Designing a nanobody against a Ty1/copia-type protein from Austropuccinia psidii

The target is the reverse transcriptase Ty1/copia-type domain-containing protein of Austropuccinia psidii MF-1, possibly just one domain of it.

Target sequence: MLGVKITHDKNFISLDQQHFIESLLKLYGMGKCKPVSTPLPPQAHMGPASEDELARFKELKISYRSAIGSINYLSTASRPDLSYAVSSLSQFLENPGINHWNNFLHVLKYLNGSQDVGLV

Starting nanobody, numbered sequentially along the chain: DVQLVESGGGSVQAGGSLRLSCAASGKTFDVLLYGWFRQAPGKEREGVAAGLRHINRTYYADSVKGRFTVSLDNAENTVYLQMNSLKPEDTALYYCAALVKLVSLLVGEEDFDYWGQGTQVTVSS

Here is the predicted structure of the unmutated complex.
Amino acid sequence: MLGVKITHDKNFISLDQQHFIESLLKLYGMGKCKPVSTPLPPQAHMGPASEDELARFKELKISYRSAIGSINYLSTASRPDLSYAVSSLSQFLENPGINHWNNFLHVLKYLNGSQDVGLV
Amino acid sequence: DVQLVESGGGSVQAGGSLRLSCAASGKTFDVLLYGWFRQAPGKEREGVAAGLRHINRTYYADSVKGRFTVSLDNAENTVYLQMNSLKPEDTALYYCAALVKLVSLLVGEEDFDYWGQGTQVTVSS
């Protein structure tokens, strides 16, 4: 659990997990994706990004760190099945490439197919 | 990187209505949550209403439920706060705020990344 409950009477909102996941899916264009059954594809390409892969990701103008932060929260709060994927993707926060981004999108496809797993 | 400009404030008699607008510009496609906050003289700033940008889900402080409605126009990058049945205690400086990092289910004032300058609402009896 998050560890600190913030009350609504001052400045705070409590989101439910399904709306959290749905917001992420829609933000990253995965609202109508075909679900997958594993957090990462078999033999995921997770090595350091090539020069081309870095350039292709930079063109998207997306915050990789924010995206990873969102699934990291889920992995610690209710989805330990994401732990390996999050740990792996977190290695590239300084230099993310399109290969890492595609693996992140795969995690979202997995979440789309398993939204009720780990609900509390 | 997101700029927010509130408008629509003013003076109104108790029982009246006002509609606040918040024009968002810049990297608005990154925004996940818009919020409305208010601060009355001598009081702490408090959350009023909020809406998720991508999902039809809204949140309200107990003191405004049933009277205020937040809505989003993504085509115009504009957030609205419809305020009905206004009371003198609704008198405050109203702020629009935007959150671009959704990394916790519990969201507080300090999690909002971008803020407007505020628009004054004054409700007379």

All structures here are predicted, and each outcome reflects a computed score for the interface, not a measurement.

The first trial makes two substitutions in the binder, L33I in CDR1 and I55Y in CDR2. Leu33 only grazes target Ile13, while Ile55 rests against a target helix at His19, Glu22 and Ser23. The variant scores far below the starting design, which remains the running best. No reliable complex is predicted. Tyrosine may be too bulky to lie against that helix, but either change could be responsible.

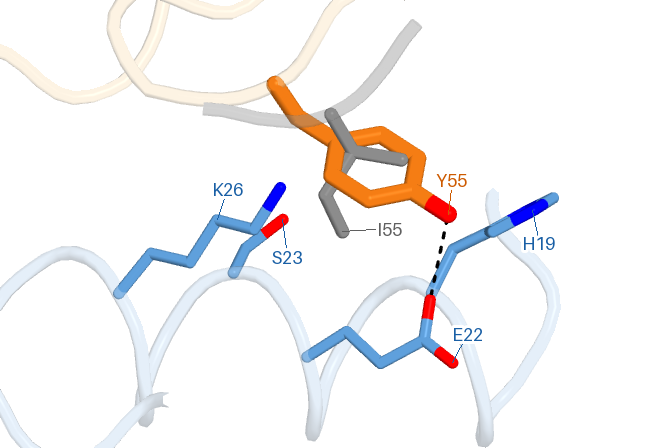
I55Y beside target His19, Glu22, Ser23 and Lys26, with the old side chain in gray, the new one in orange and target residues in blue. Here and below, any dashes link polar atoms that lie close in one sampled model; the discussion ignores those that don't recur across predictions.

Trial 2 combines L32T with L102S. Binder Leu32 touches target Leu27, and Leu102, in CDR3, packs against target Leu15 and Phe20 and makes a backbone hydrogen bond to Ser70. By the score, the pair is greatly inferior to the running best. The binder's placement becomes uncertain, plausibly because small polar side chains cover these nonpolar surfaces poorly.

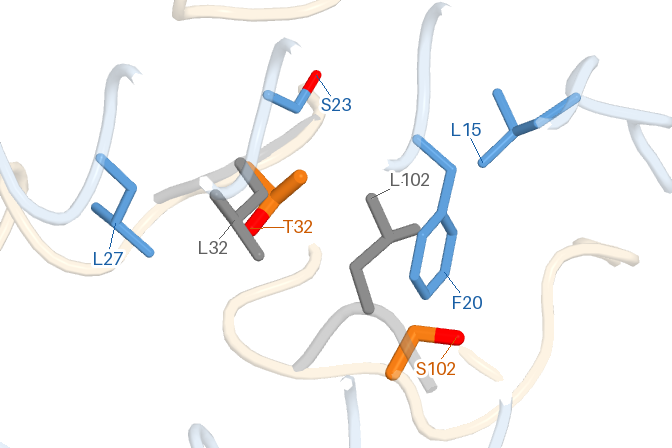
L102S and L32T, overlaid on the earlier design's pose, with target Leu15, Phe20, Ser23 and Leu27.

Trial 3 tests E110M, at a CDR3 glutamate that has no consistent contact with the target. It scores far below the running best and yields no dependable pose. The contacts do not explain this, though the glutamate might support the loop's shape.

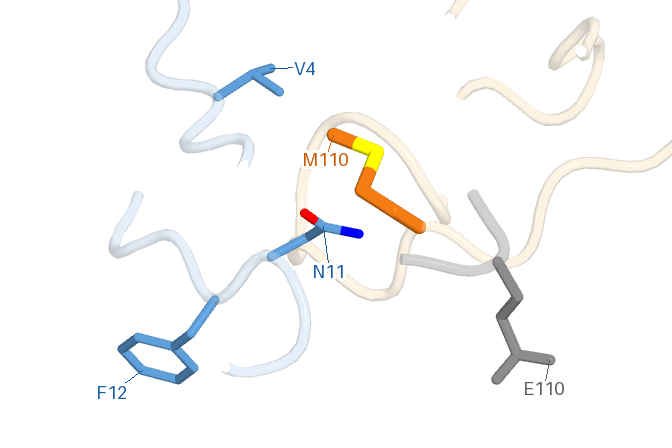
E110M with target Val4, Asn11 and Phe12.

Trial 4 introduces L105F in CDR3. Binder Leu105 forms a backbone-to-backbone hydrogen bond with target Leu15 and packs against Leu15, Phe20 and Tyr73. The variant scores far above the starting design and becomes the running best. Phe105 keeps that bond, packs against target Gln17, Phe20, Tyr73 and Leu74, and adds a backbone hydrogen bond to Tyr73. Elsewhere, binder Tyr59 gains contact with target Phe12, and binder Phe112 with target Ile13. The larger ring probably fills this aromatic, nonpolar pocket more completely, helping the surrounding interface settle.

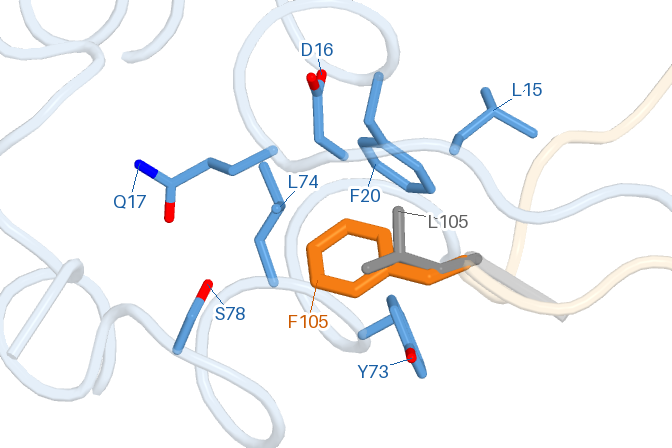
L105F among target Leu15, Asp16, Gln17, Phe20, Tyr73, Leu74 and Ser78.

Trial 5 applies G108H to a CDR3 glycine that just brushes target Lys10 and Asn11. The result is much inferior to the running best by the score. His108 makes only marginal contact with target Asn11 and Phe12, while binder Leu32, Tyr59 and Phe112 lose their contacts with Ser23, Phe12 and Ile13, respectively. Glycine allows tight turns and takes little room, so a side chain here may shift the binder.

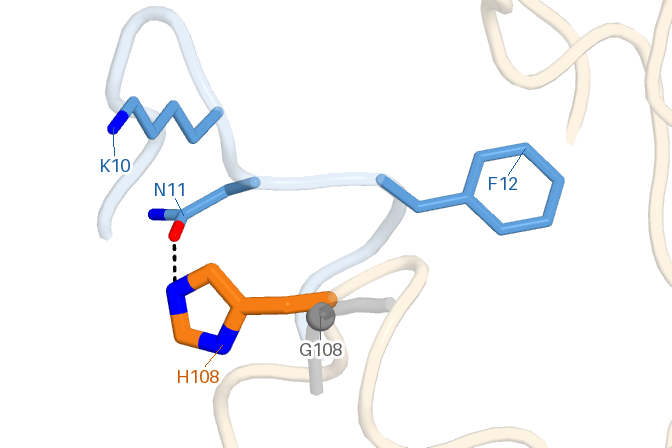
G108H near target Lys10, Asn11 and Phe12.

In trial 6, L52H and I55K alter CDR2, where Leu52 lies against target Leu15 and Ile55 against His19, Glu22 and Ser23. This design scores well below the running best, and its docking is unresolved. Lysine might seem a natural partner for Glu22, but both substitutions put polar groups where hydrocarbon packed, which may cost more than a charge pair returns.

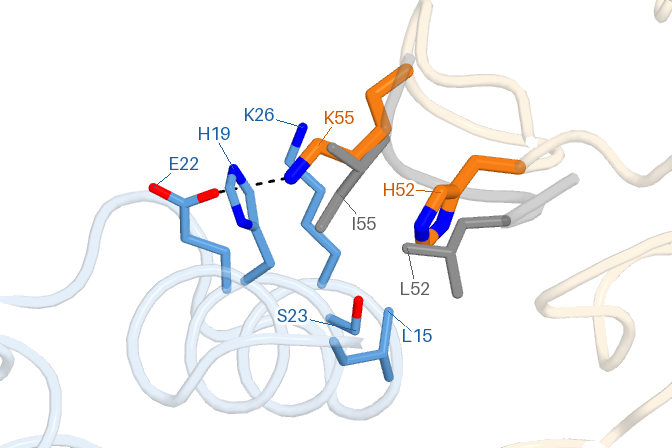
I55K and L52H with target Leu15, His19, Glu22, Ser23 and Lys26.

Trial 7 pairs R57S with F105V. Binder Arg57, in CDR2, leans on target His19, and Phe105 fills the pocket of Gln17, Phe20, Tyr73 and Leu74. Together they score far below the running best, with no trustworthy complex. Valine is smaller even than the original leucine and probably leaves the pocket underfilled, although shortening Arg57 may also contribute.

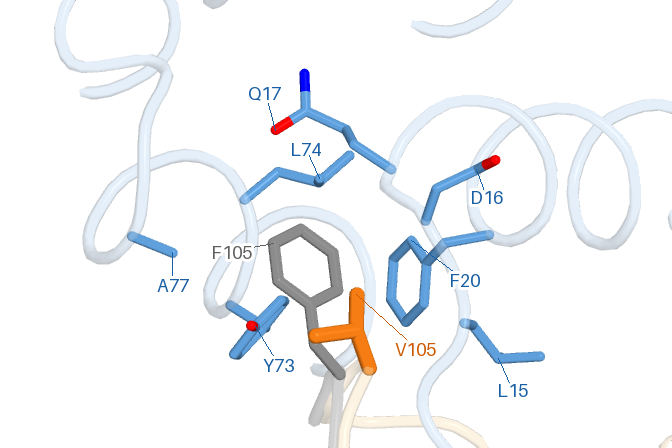
F105V with target Leu15, Asp16, Gln17, Phe20, Tyr73, Leu74 and Ala77.

Trial 8 makes S104G, removing a small CDR3 side chain that touches target Tyr73. The score puts it far below the running best, and the prediction finds no convincing pose. Besides giving up that contact, glycine may loosen the backbone that presents the neighboring Phe105.

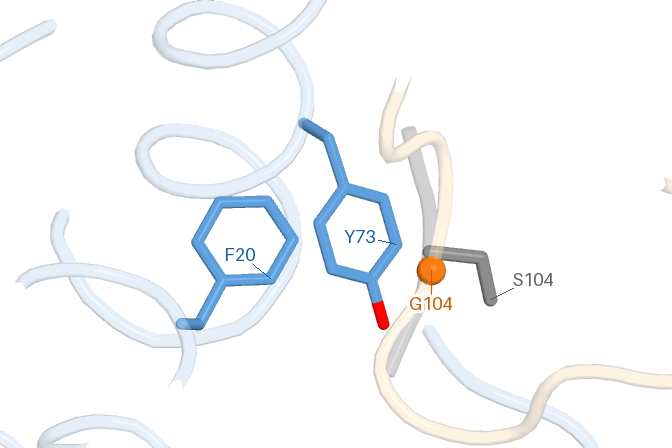
S104G near target Phe20 and Tyr73.

Trial 9 brings together Y59V and K101T. Binder Tyr59 covers target Phe12 and Ile13, and Lys101, in CDR3, touches target Ser66. The variant is inferior to the running best by the score. Val59 retains Ile13 but loses Phe12, while Thr101 keeps its contact with Ser66 and adds a hydrogen bond to it. Binder Arg57 and Val107 also gain hydrogen bonds, to target His19 and Phe12, and Leu106 reaches Asn11. The lost aromatic packing may outweigh these gains, a reminder that extra hydrogen bonds need not improve a design.

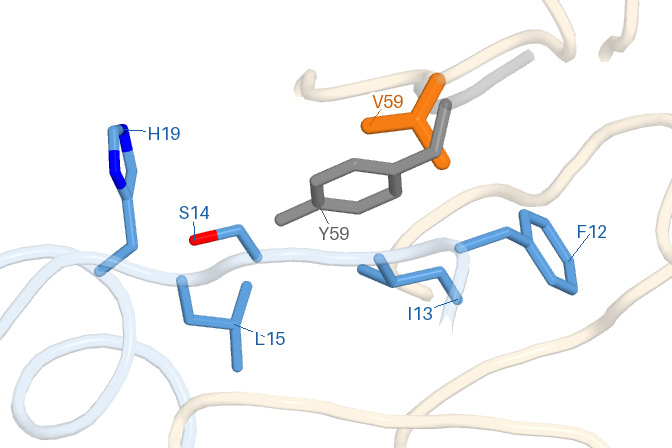
Y59V with target Phe12, Ile13, Ser14, Leu15 and His19.

Trial 10 changes the same tyrosine alone, with Y59L, again replacing the ring that lies on target Phe12 and Ile13. It scores far below the running best, and no pose is predicted with confidence. Both replacements suggest that a broad aromatic face suits this target loop better than an aliphatic side chain. The contacts do not explain why this variant fares worse than the valine one.

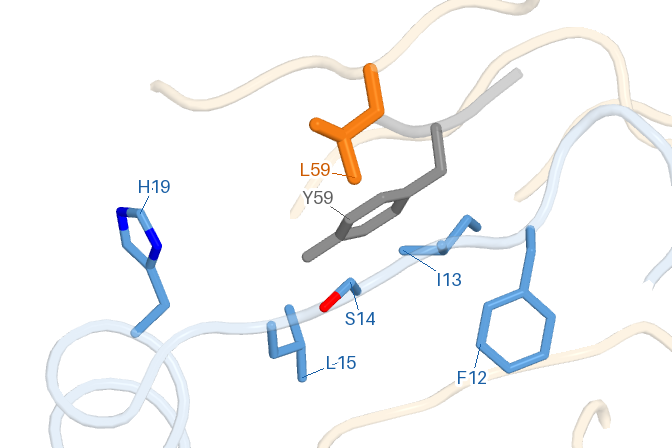
Y59L with target Phe12, Ile13, Ser14, Leu15 and His19.

Trial 11 makes L102T and F112G in CDR3. Leu102 packs against target Leu15 and Phe20, and Phe112 against target Ile13. By the score, this design is far inferior to the running best, and its position on the target is undetermined. Each change removes nonpolar bulk from a hydrophobic contact, so either could account for the loss.

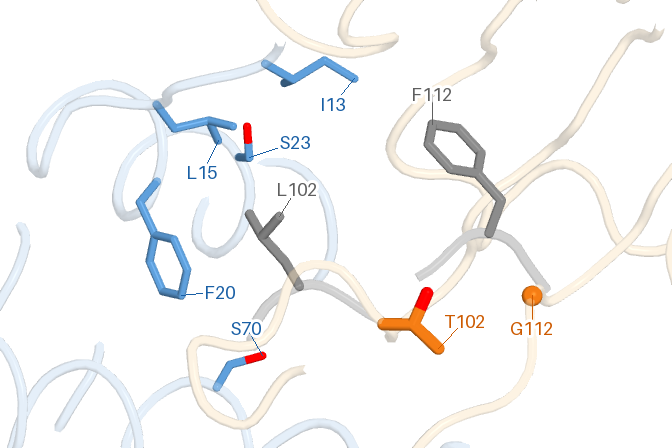
L102T and F112G, overlaid on the earlier design's pose, with target Ile13, Leu15, Phe20, Ser23 and Ser70.

Trial 12 combines I55V and K101R. Binder Ile55 contacts target His19, Glu22 and Ser23, and Lys101 contacts Ser66. The pair scores above the running best, and both substitutions are carried forward. Val55 and Arg101 touch the same residues as their predecessors, so the contacts offer no explanation. Both changes are conservative, keeping a beta-branched side chain and a positive charge, and neither can be credited separately.

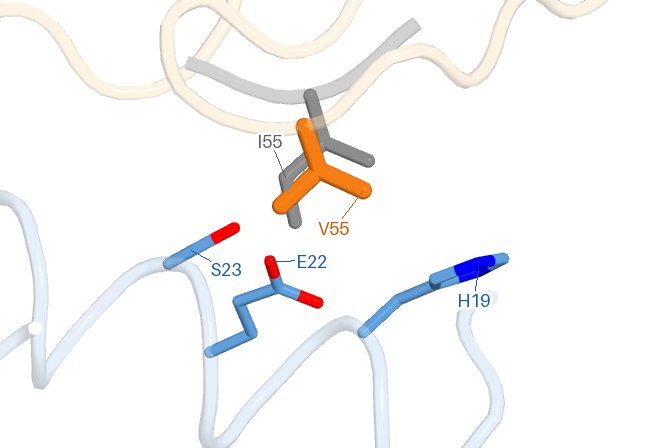
I55V against target His19, Glu22 and Ser23.

Trial 13 introduces L32I and H54L. Binder Leu32 touches target Ser23 and Leu27, while His54, in CDR2, packs against target Lys26 and Leu27 and makes a backbone hydrogen bond to Lys26. The variant is superior by the score and becomes the running best. Leu54 preserves the histidine's contacts, Ile32 keeps only Leu27, and binder Arg101 loses Ser66. Leucine may be a better match for Leu27 and the hydrocarbon stem of Lys26, though the gain belongs to the pair.

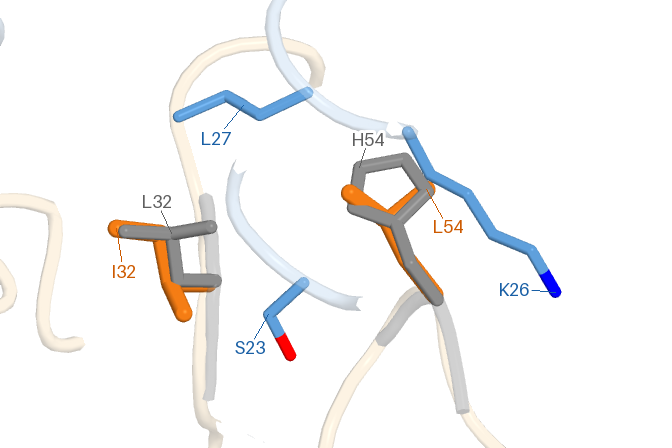
H54L and L32I with target Ser23, Lys26 and Leu27.

Trial 14 tests V55L with V107S. In the running best, Val55 touches target Glu22, and Val107 both packs against target Ile13 and forms a backbone-to-backbone hydrogen bond with it. The design scores far lower, with no reliable docking. Serine could in principle make the same bond, but it lacks the nonpolar surface that may hold this segment in place. The longer leucine could also fit poorly against the helix.

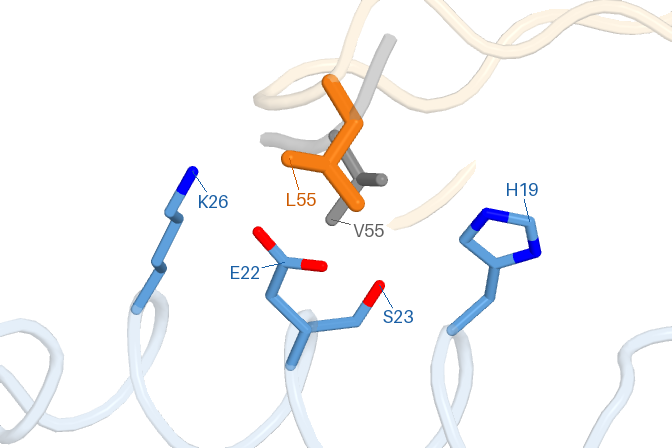
V55L, overlaid on the earlier design's pose, with target His19, Glu22, Ser23 and Lys26.

Trial 15 makes V103W and F105H in CDR3. Val103 sits on target Gly69, and Phe105 contacts Gln17, Phe20, Tyr73 and Leu74. The result is greatly inferior to the running best by the score. Trp103 leaves Gly69 and scarcely reaches Tyr73. His105 hydrogen-bonds to and packs against target Leu15 and Tyr73 but loses Gln17, Phe20 and Leu74. Binder Tyr59 and Phe112 lose their contacts with Phe12 and Ile13, respectively, while Leu106 and Val107 gain contacts with Asn11 and Phe12. A smaller, polar ring probably fills the pocket poorly, and tryptophan may be too large to sit over Gly69.

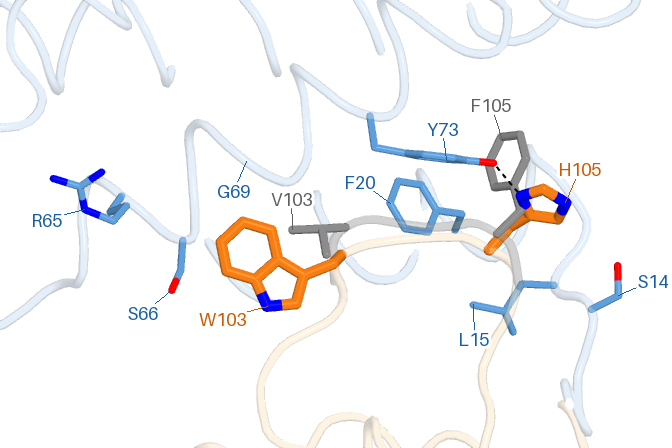
F105H and V103W with target Ser14, Leu15, Phe20, Arg65, Ser66, Gly69 and Tyr73.

Trial 16 restores two starting residues through V55I and F105L, replacing the valine on target Glu22 and the phenylalanine in the pocket. It scores far below the running best. Ile55 touches His19, Glu22 and Ser23, and Leu105 keeps both backbone hydrogen bonds but no longer reaches Gln17 or Leu74. Binder Phe37 and Val107 gain contacts with target Phe12, yet the Tyr59 contact with Phe12, the Phe112 contact with Ile13 and the Leu54 bond to Lys26 disappear. This largely mirrors trial 4 and suggests that the value of Phe105 lies in its packing more than in hydrogen bonding.

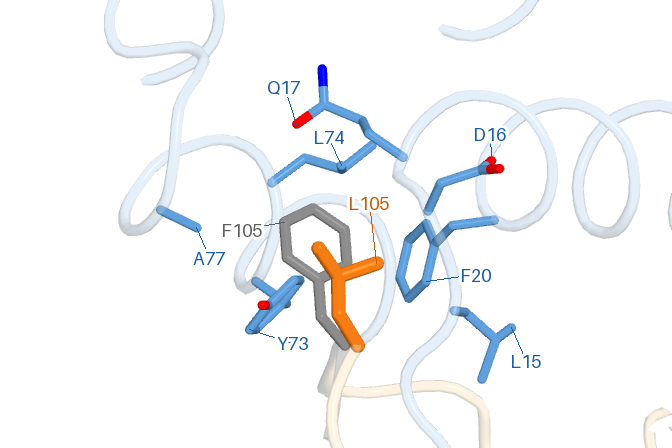
F105L with target Leu15, Asp16, Gln17, Phe20, Tyr73, Leu74 and Ala77.

Trial 17 pairs R57E with L102K. Binder Arg57 rests on target His19, and Leu102 on Leu15 and Phe20. By the score, the variant is far inferior to the running best, and no credible pose emerges. Burying a charge against those two nonpolar residues is likely to be costly, although the charge reversal at position 57 may matter too.

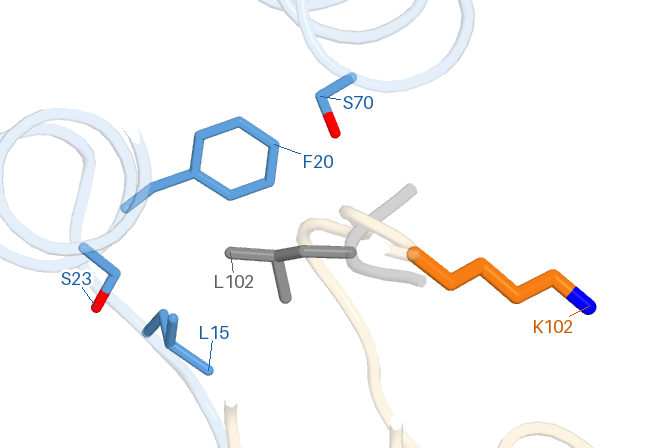
L102K, overlaid on the earlier design's pose, with target Leu15, Phe20, Ser23 and Ser70.

The best design overall comes from trial 13 and carries L32I, H54L, I55V, K101R and L105F. It scores far above the start, and its interface is predicted with confidence.

Final sequence: DVQLVESGGGSVQAGGSLRLSCAASGKTFDVILYGWFRQAPGKEREGVAAGLRLVNRTYYADSVKGRFTVSLDNAENTVYLQMNSLKPEDTALYYCAALVRLVSFLVGEEDFDYWGQGTQVTVSS

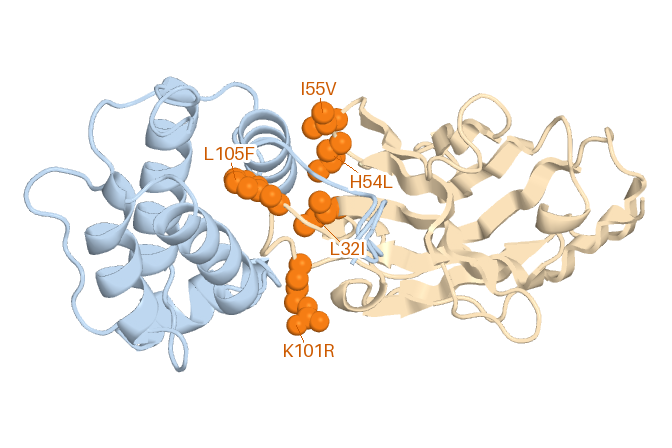
The whole final complex, with the target in pale blue, the binder in pale orange and the side chains that differ from the start as orange spheres.

For this target, the predictions favor a mostly nonpolar interface centered on CDR3. The clearest preference is for phenylalanine at binder position 105, filling the pocket of target Gln17, Phe20, Tyr73 and Leu74. The backbones of binder residues 105 and 107 pair with target Leu15 and Ile13, and single substitutions support keeping the nearby Ser104, Gly108 and Glu110. Binder position 59 is best served by its aromatic tyrosine, lying over target Phe12 and Ile13.

Paired substitutions give less certain support for hydrophobic binder residues elsewhere: Leu102 and Leu52 on target Leu15, Val107 and Phe112 on Ile13, and a compact Val103 on Gly69. Along the target helix from His19 to Leu27, the favored combination is aliphatic Ile32, Leu54 and Val55, with Arg57 on His19. Binder Glu44 forms a modelled salt bridge with target Lys10, but its contribution is untested. The predictions argue against a smaller residue at position 105, polar or charged side chains on the hydrophobic patches, extra bulk at positions 55, 103 and 108, and trading close packing for additional hydrogen bonds.